Q: The target is thioredoxin from Callosobruchus maculatus: MVTPVKGKEELESHLRSAGKKLVVVEFYASWCHTCQKMGQKFEEVKNEFPDVIFLKVDVDENVELSQEYEITNMPTYILFKRNEVVGSFTGNKVETLSKLITQKLLGQN

The starting minibinder is: MSLFERFKLYRDPEEIALDPDDRVVRVRPPKERKDGKRRRVRFNVLIDLSNEDYSEEEQREIRESVKRELQEYFLKEFGAVVEVNVFISVPD

Co-folded model of the target and the binder:
């Protein structure tokens, strides 16, 4: 099950503890229909990539985070590596998200 | 044209629905106070656009217009300064 995050400090703690692992954060709202469908698929993606850390942020509970990362469309996925944003995806195609994750895993410096 | 003339605006303290171009825009009311202190009123607005012909620029203009008109409405009608965060849902 993808780990929910409450607040900026908790997100930053996860990012610090991830070391060199890729972190994928889903920004969503519980009343967003597309987010509900993608959230189910996101759980399956988590199982496909056991060495990737998966988090989710409810924008209704985390307005500061949604503003910090300038979330304007939902769902949006932000990928972090070594505490830095390395990519983002906004869309409804889980295959595109999986390809992006694979790309960022292969694109190690 | 005002927000009320372009959209169905339901005056419910917990829910406002707007219908730009025959689409419903749902507005989530802010959460209740937790510690007895006065809270700023905040709205998280999700606009459900199924038509993929809107460019990023058009989407930005829609978000900014909805934000501005809601803020102006609450200021004028209730003397309330409100925070509005507007999101667009990716189509199904």

A: Every structure and binding outcome here is computed, not measured.

Q: What happens with the binder edits Leu46→Ser/Glu83→Asp/Val90→Ile/Pro91→Phe?

A: Leu46 rests against target Trp31 and Cys32, and Val90 nestles among target Thr34, Met74 and Pro75. Glu83 and Pro91's backbone hydrogen-bond to target Gln67 and Asn92, respectively. Predicted affinity is lower, so the starting design remains the template. No reliable pose emerges, but serine may cover Trp31 poorly.

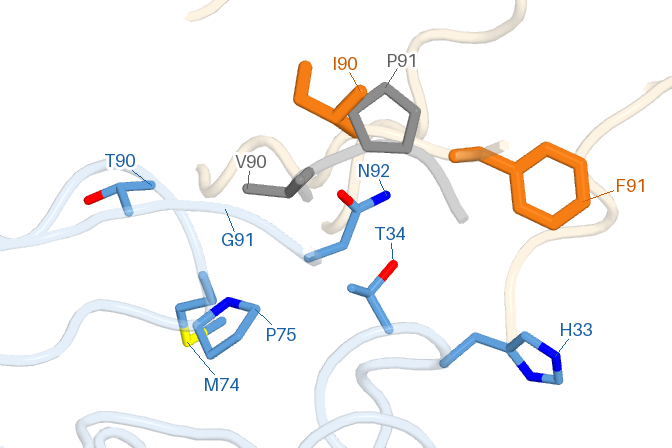
Val90→Ile/Pro91→Phe near target Thr34 and Met74, with old side chains gray, new ones orange and target residues blue. The close-ups each come from a single predicted structure, whose polar contacts are dashed; a bond that most other predictions lack is treated as absent in the text.

Q: And Arg26→Glu/Arg63→Trp/Asn85→His/Pro91→Ile?

A: On the target, Arg26 grazes Trp31, Arg63 meets Thr72, Asn85 hydrogen-bonds to Gln67 and Pro91 to Asn92. The calculation disfavors this mutant. Its placement is uncertain, leaving the cause open.

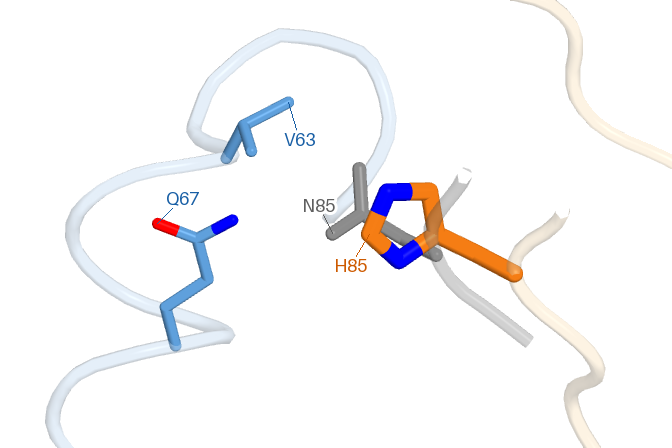
Asn85→His near target Val63 and Gln67.

Q: What about Glu83→Arg/Asn85→Asp/Pro91→Asp?

A: The first two hydrogen-bond to target Gln67, the proline to target Asn92. The predicted effect is negative. Disturbed bonding to Gln67 is plausible, though no dependable structure shows it.

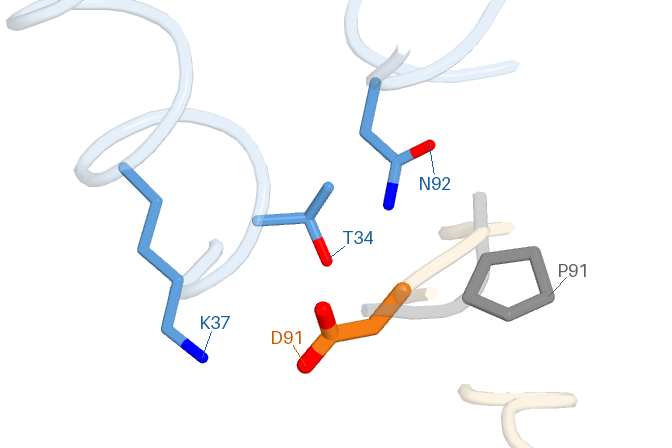
Pro91→Asp near target Thr34, Lys37 and Asn92.

Q: How does Arg28→Gln/Leu46→Tyr/Phe87→Tyr/Asp92→Asn fare?

A: Arg28 and Leu46 touch target Trp31, Phe87 lies among target Val59, Ile71 and Met74, and Asp92 pairs with target Lys37. These edits are expected to reduce affinity. The pose is unresolved; neutralizing the salt bridge may contribute.

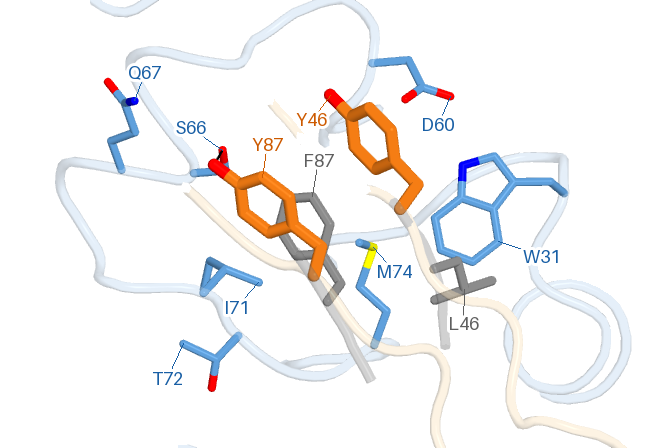
Phe87→Tyr/Leu46→Tyr near target Trp31, Ser66 and Met74.

Q: And Arg23→Lys/Pro30→Val/Ser89→Glu?

A: Arg23 and Pro30 have no stable partners, while Ser89 skims target Cys32, Thr34 and Met74. The predicted gain is large, and this mutant becomes the template. Val30 meets target Val63, and Glu89 hydrogen-bonds to the target backbone at His33 and Thr34, plus Thr34's side chain. Added nonpolar contact and a carboxylate suited to backbone amides could both help.

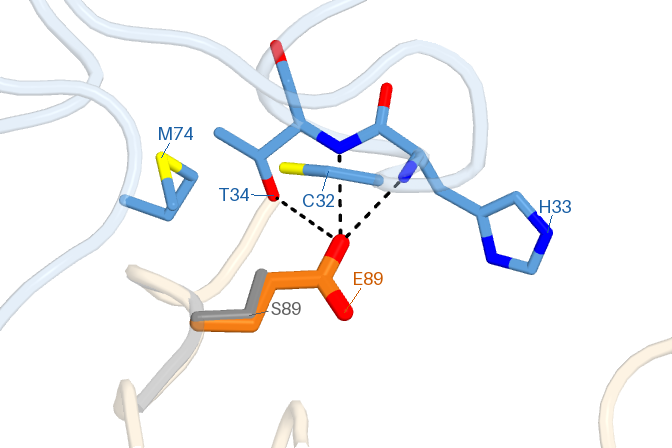
Ser89→Glu near target Cys32, His33 and Thr34.

Q: What does Leu46→Glu/Arg63→Tyr/Ile88→Leu do?

A: Leu46 touches target Trp31, Arg63 touches target Thr72, and Ile88 pairs backbone to backbone with target Thr72 and Met74. Predicted affinity is much lower. There is no trustworthy pose, but burying a charge against Trp31 could be costly.

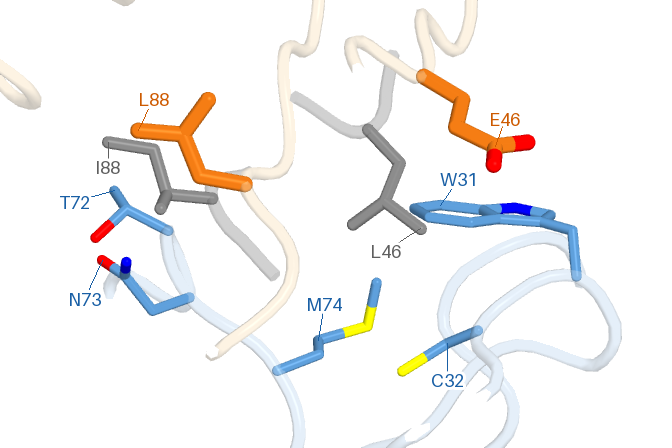
Ile88→Leu/Leu46→Glu near target Trp31, Thr72 and Met74.

Q: And Arg33→Ile/Arg63→Leu/Phe87→Tyr/Glu89→Gly?

A: On the target, Arg33 brushes Glu64, Arg63 meets Thr72, Phe87 covers the Val59 patch, and Glu89 bonds to His33 and Thr34. The calculation strongly disfavors this. The geometry is uncertain, though glycine cannot supply glutamate's side-chain bonds.

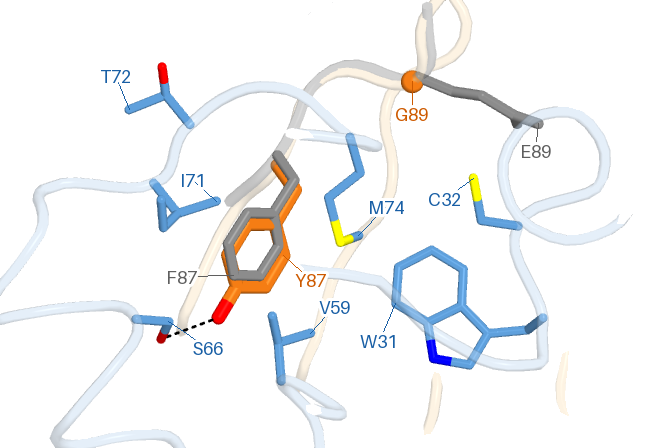
Phe87→Tyr/Glu89→Gly near target Cys32, Val59 and Met74.

Q: What about Glu15→Tyr/Val45→Ala/Asn51→Ala?

A: Only Val45 reaches the target, lightly, at Trp31. Predicted affinity is higher, making this the template. The edited residues add no contacts. Elsewhere, binder Arg26 and Lys31 bond to the backbones of target Trp31 and Asp60, and binder Arg39 pairs with target Glu64, while binder Glu89 loses some contact with target Thr34. The benefit may therefore be indirect.

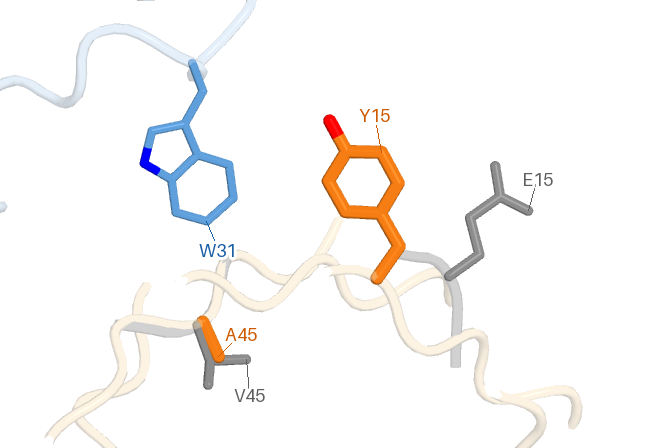
Val45→Ala/Glu15→Tyr with target Trp31.

Q: And Arg26→Lys/Arg42→Leu/Phe87→Tyr/Glu89→Ala?

A: Arg26 and Glu89 bond to the target backbone, Arg42 pairs with target Glu64, and Phe87 covers the target's Val59 patch. Predicted affinity is essentially unchanged, and the template stays. Those side-chain bonds disappear, but Tyr87 keeps most of the packing and hydrogen-bonds to target Ser66. Gains and losses may cancel.

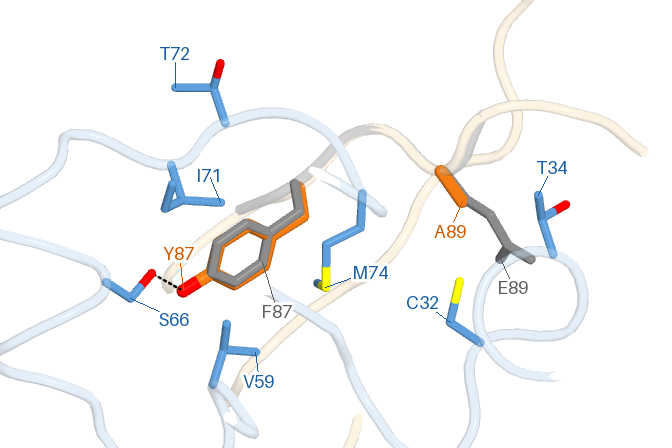
Phe87→Tyr/Glu89→Ala near target Cys32, Ser66 and Met74.

Q: How about Arg26→Lys/Arg28→Asp/Asn44→Phe/Arg63→Phe?

A: Arg26 and Arg28 lie against target Trp31, Asn44 bonds to target Val59 and Asp60, and Arg63 touches target Thr72. A large predicted loss follows. No pose is convincing, but phenylalanine cannot replace asparagine's hydrogen bonds.

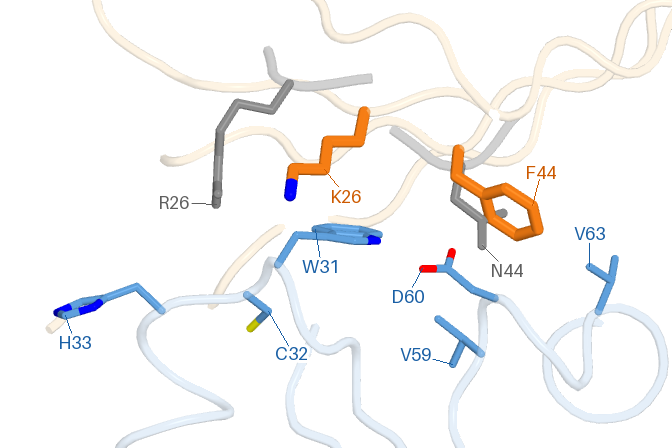
Asn44→Phe/Arg26→Lys near target Trp31, Val59 and Asp60.

Q: And Ala45→Arg/Leu46→Ala/Pro91→Lys?

A: Ala45 grazes target Trp31, Leu46 spans target Trp31, Cys32 and Met74, and Pro91 bonds to target Asn92. The predicted effect is strongly negative. Alanine may leave a hydrophobic gap, although the arrangement is unreliable.

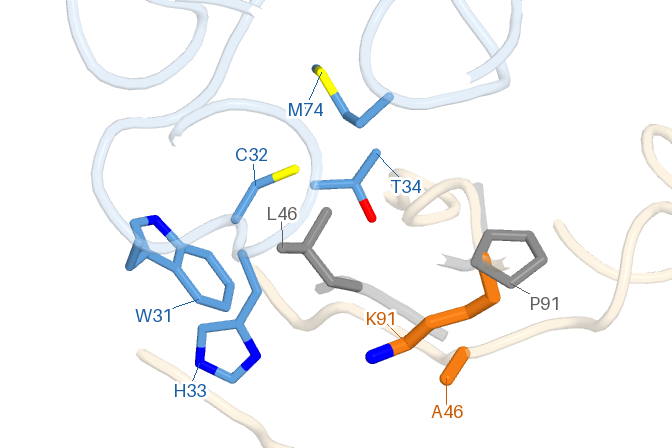
Leu46→Ala/Pro91→Lys overlaid on the template's pose, near target Trp31 and Met74.

Q: What of Leu46→Tyr/Glu83→Asn/Phe87→Ser?

A: Leu46 and Phe87 both touch target Met74, and Glu83 bonds to target Gln67. This is expected to reduce affinity greatly. With no clear pose, disrupted nonpolar packing is only a likely explanation.

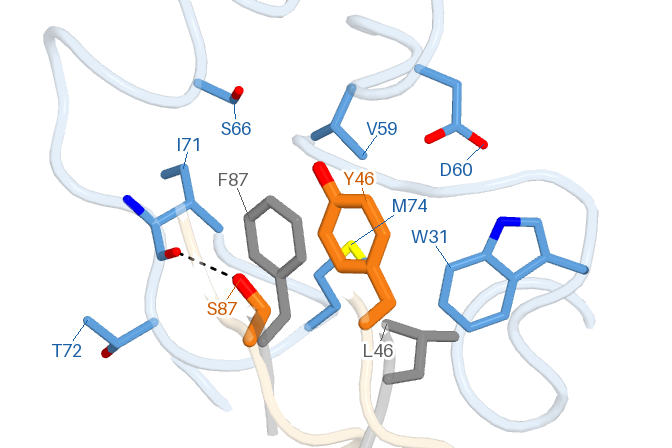
Phe87→Ser/Leu46→Tyr near target Trp31, Val59 and Met74.

Q: And Val30→Ala/Glu83→Phe/Glu89→Asp?

A: On the target, Val30 meets Val63, Glu83 bonds to Gln67, and Glu89 to His33 and Thr34. Predicted affinity is far lower. Asp89 retains those backbone partners, but Ala30 scarcely reaches Val63, Phe83 loses Gln67, and salt bridges to target Glu64 vanish. These losses seem likelier causes than the shorter acid.

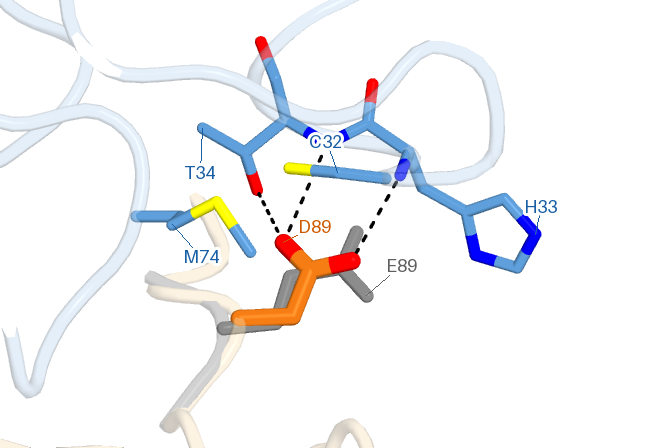
Glu89→Asp near target Cys32, His33 and Thr34.

Q: How does Arg28→Tyr/Leu46→Phe/Ile88→Val fare?

A: Arg28 and Leu46 touch target Trp31, while Ile88 pairs with the target backbone. The mutant is heavily disfavored by the calculation. Tyr28 and Val88 preserve those contacts, but Phe46 trades target Cys32 and Met74 for Val59, and binder Arg26 loses Trp31. The new rings may fit poorly around the tryptophan.

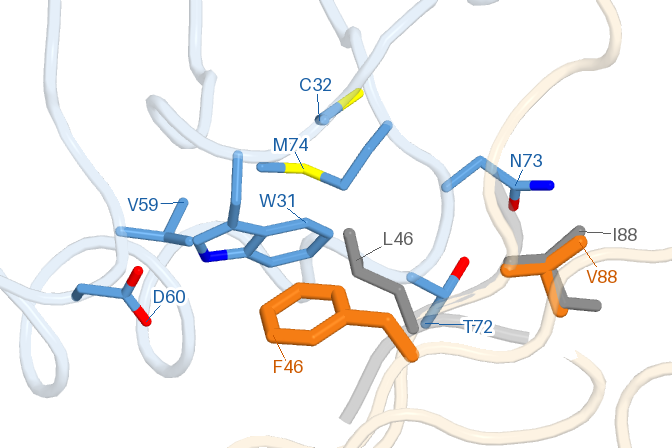
Leu46→Phe/Ile88→Val near target Trp31, Val59 and Met74.

Q: And Phe87→Asn/Glu89→Tyr/Val90→Arg?

A: Phe87 and Val90 both contact target Met74, and Glu89 bonds to target His33 and Thr34. The predicted loss is large. The binding mode is unclear, but polar replacements at 87 and 90 probably suit these nonpolar surfaces badly.

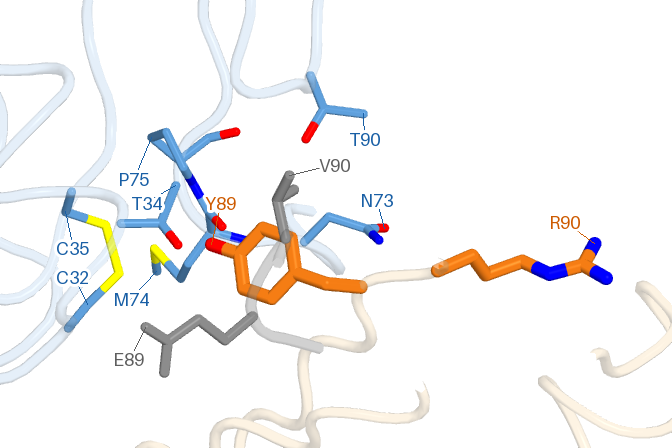
Val90→Arg/Glu89→Tyr overlaid on the template's pose, near target Thr34, Met74 and Pro75.

Q: What about Arg26→Glu/Arg28→His/Val30→Leu/Arg39→Met?

A: The first two touch target Trp31, Val30 meets target Val63, and Arg39 pairs with target Glu64. Predicted affinity is much lower, without a dependable pose. Removing three arginines may cost both tryptophan packing and charge pairing.

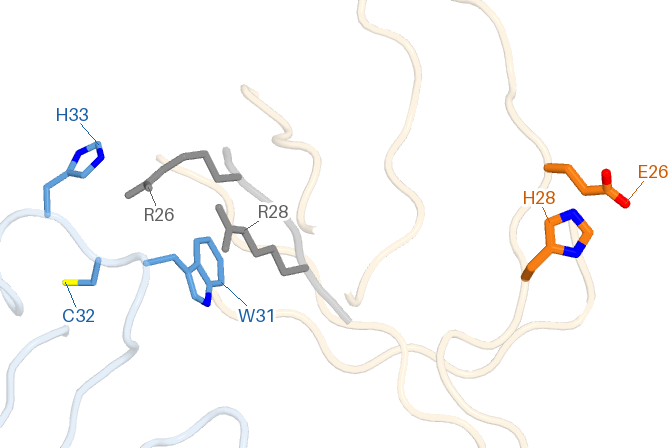
Arg26→Glu/Arg28→His overlaid on the template's pose, near target Trp31 and His33.

Q: And Leu3→Tyr/Leu9→Ser/Arg40→Ile/Val41→Pro?

A: All four occupy loops with no lasting target contact. The edits are expected to enhance affinity, and this becomes the template. The replacements also lack stable partners, so contacts do not explain the result.

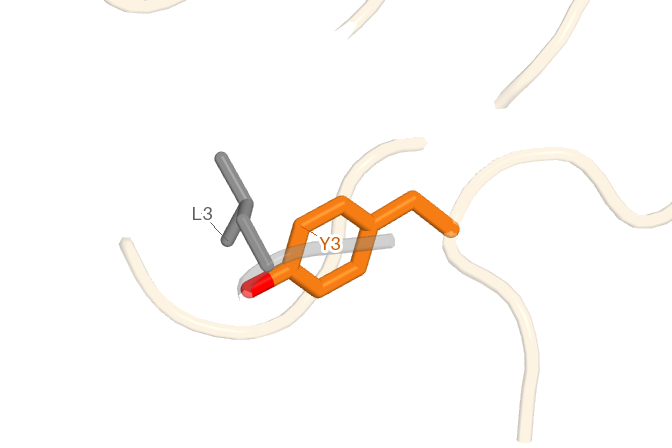
Leu3→Tyr, with the old binder overlaid on the new pose and no target residue nearby.

Q: What does Phe87→Asn/Pro91→Thr/Asp92→Tyr do?

A: Phe87 covers the target's Val59 patch, Pro91 bonds to target Asn92, and Asp92 pairs with target Lys37. The predicted effect is sharply negative. Asn87 bonds to target Ile71's backbone but loses Val59 and Ser66, Thr91 drops the hydrogen bond, and Tyr92 forfeits the salt bridge. The new polar contacts apparently cannot compensate.

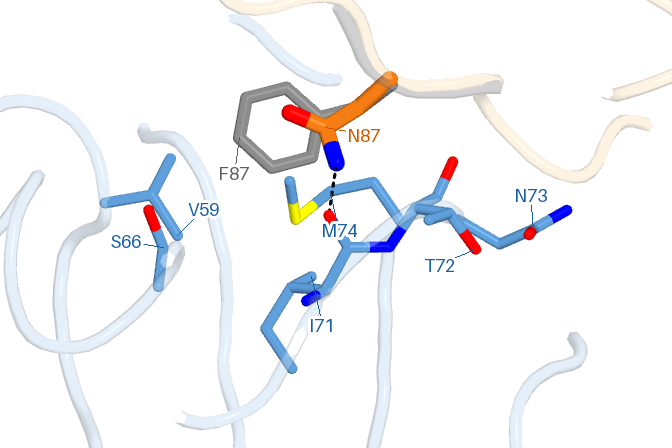
Phe87→Asn near target Val59, Ser66 and Ile71.

Q: And Lys34→Glu/Asp48→Asn/Val86→Ala?

A: Only Val86 brushes the target, at Thr72. The predicted effect is about neutral, so the template stays. None of the replacements holds a target contact, which may explain their tolerance.

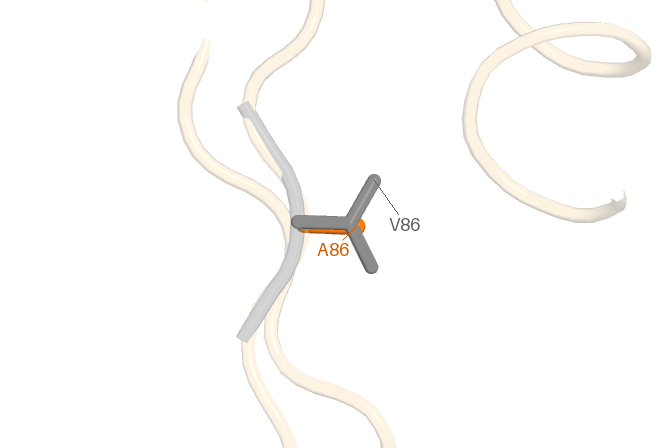
Val86→Ala, with no target residue close enough to show.

Q: Which design comes out best overall?

A: Its predicted affinity is far higher than the starting design's: MSYFERFKSYRDPEYIALDPDDKVVRVRPVKERKDGKRRIPRFNALIDLSAEDYSEEEQREIRESVKRELQEYFLKEFGAVVEVNVFIEVPD

It carries Arg23→Lys/Pro30→Val/Ser89→Glu, Glu15→Tyr/Val45→Ala/Asn51→Ala and Leu3→Tyr/Leu9→Ser/Arg40→Ile/Val41→Pro.

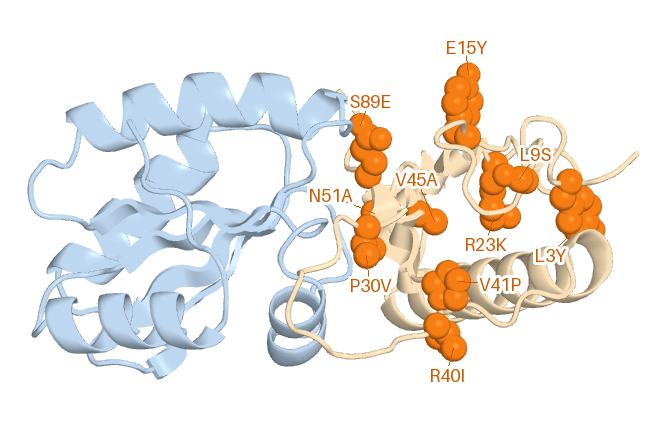
The final complex, with the target pale blue, the binder pale orange and changed side chains as orange spheres.

Q: What does this target want from a binder?

A: The predictions favor a nonpolar center: Leu46 against target Trp31, Cys32 and Met74, an aromatic ring at binder position 87 over target Val59 and Ile71, and compact Val90 beside target Pro75. The binder backbone at 88 and 90 pairs with the target's around Met74.

Around that center, they favor Arg26 and Arg28 on target Trp31, Val30 on target Val63, and an acid at 89 facing the target backbone at His33 and Thr34, although one mutant tolerates alanine there. Binder Asn44 supplies hydrogen bonds to target Val59 and Asp60, as do binder Glu83 and Asn85 to target Gln67. Binder Lys31, Arg42 and Asp92 complement the charges of target Glu61, Glu64 and Lys37.

The calculation disfavors combinations that replace Leu46 or Val90, put a small polar residue at 87, or alter the partners of Gln67. Because every mutant combines edits, these individual preferences remain inferences.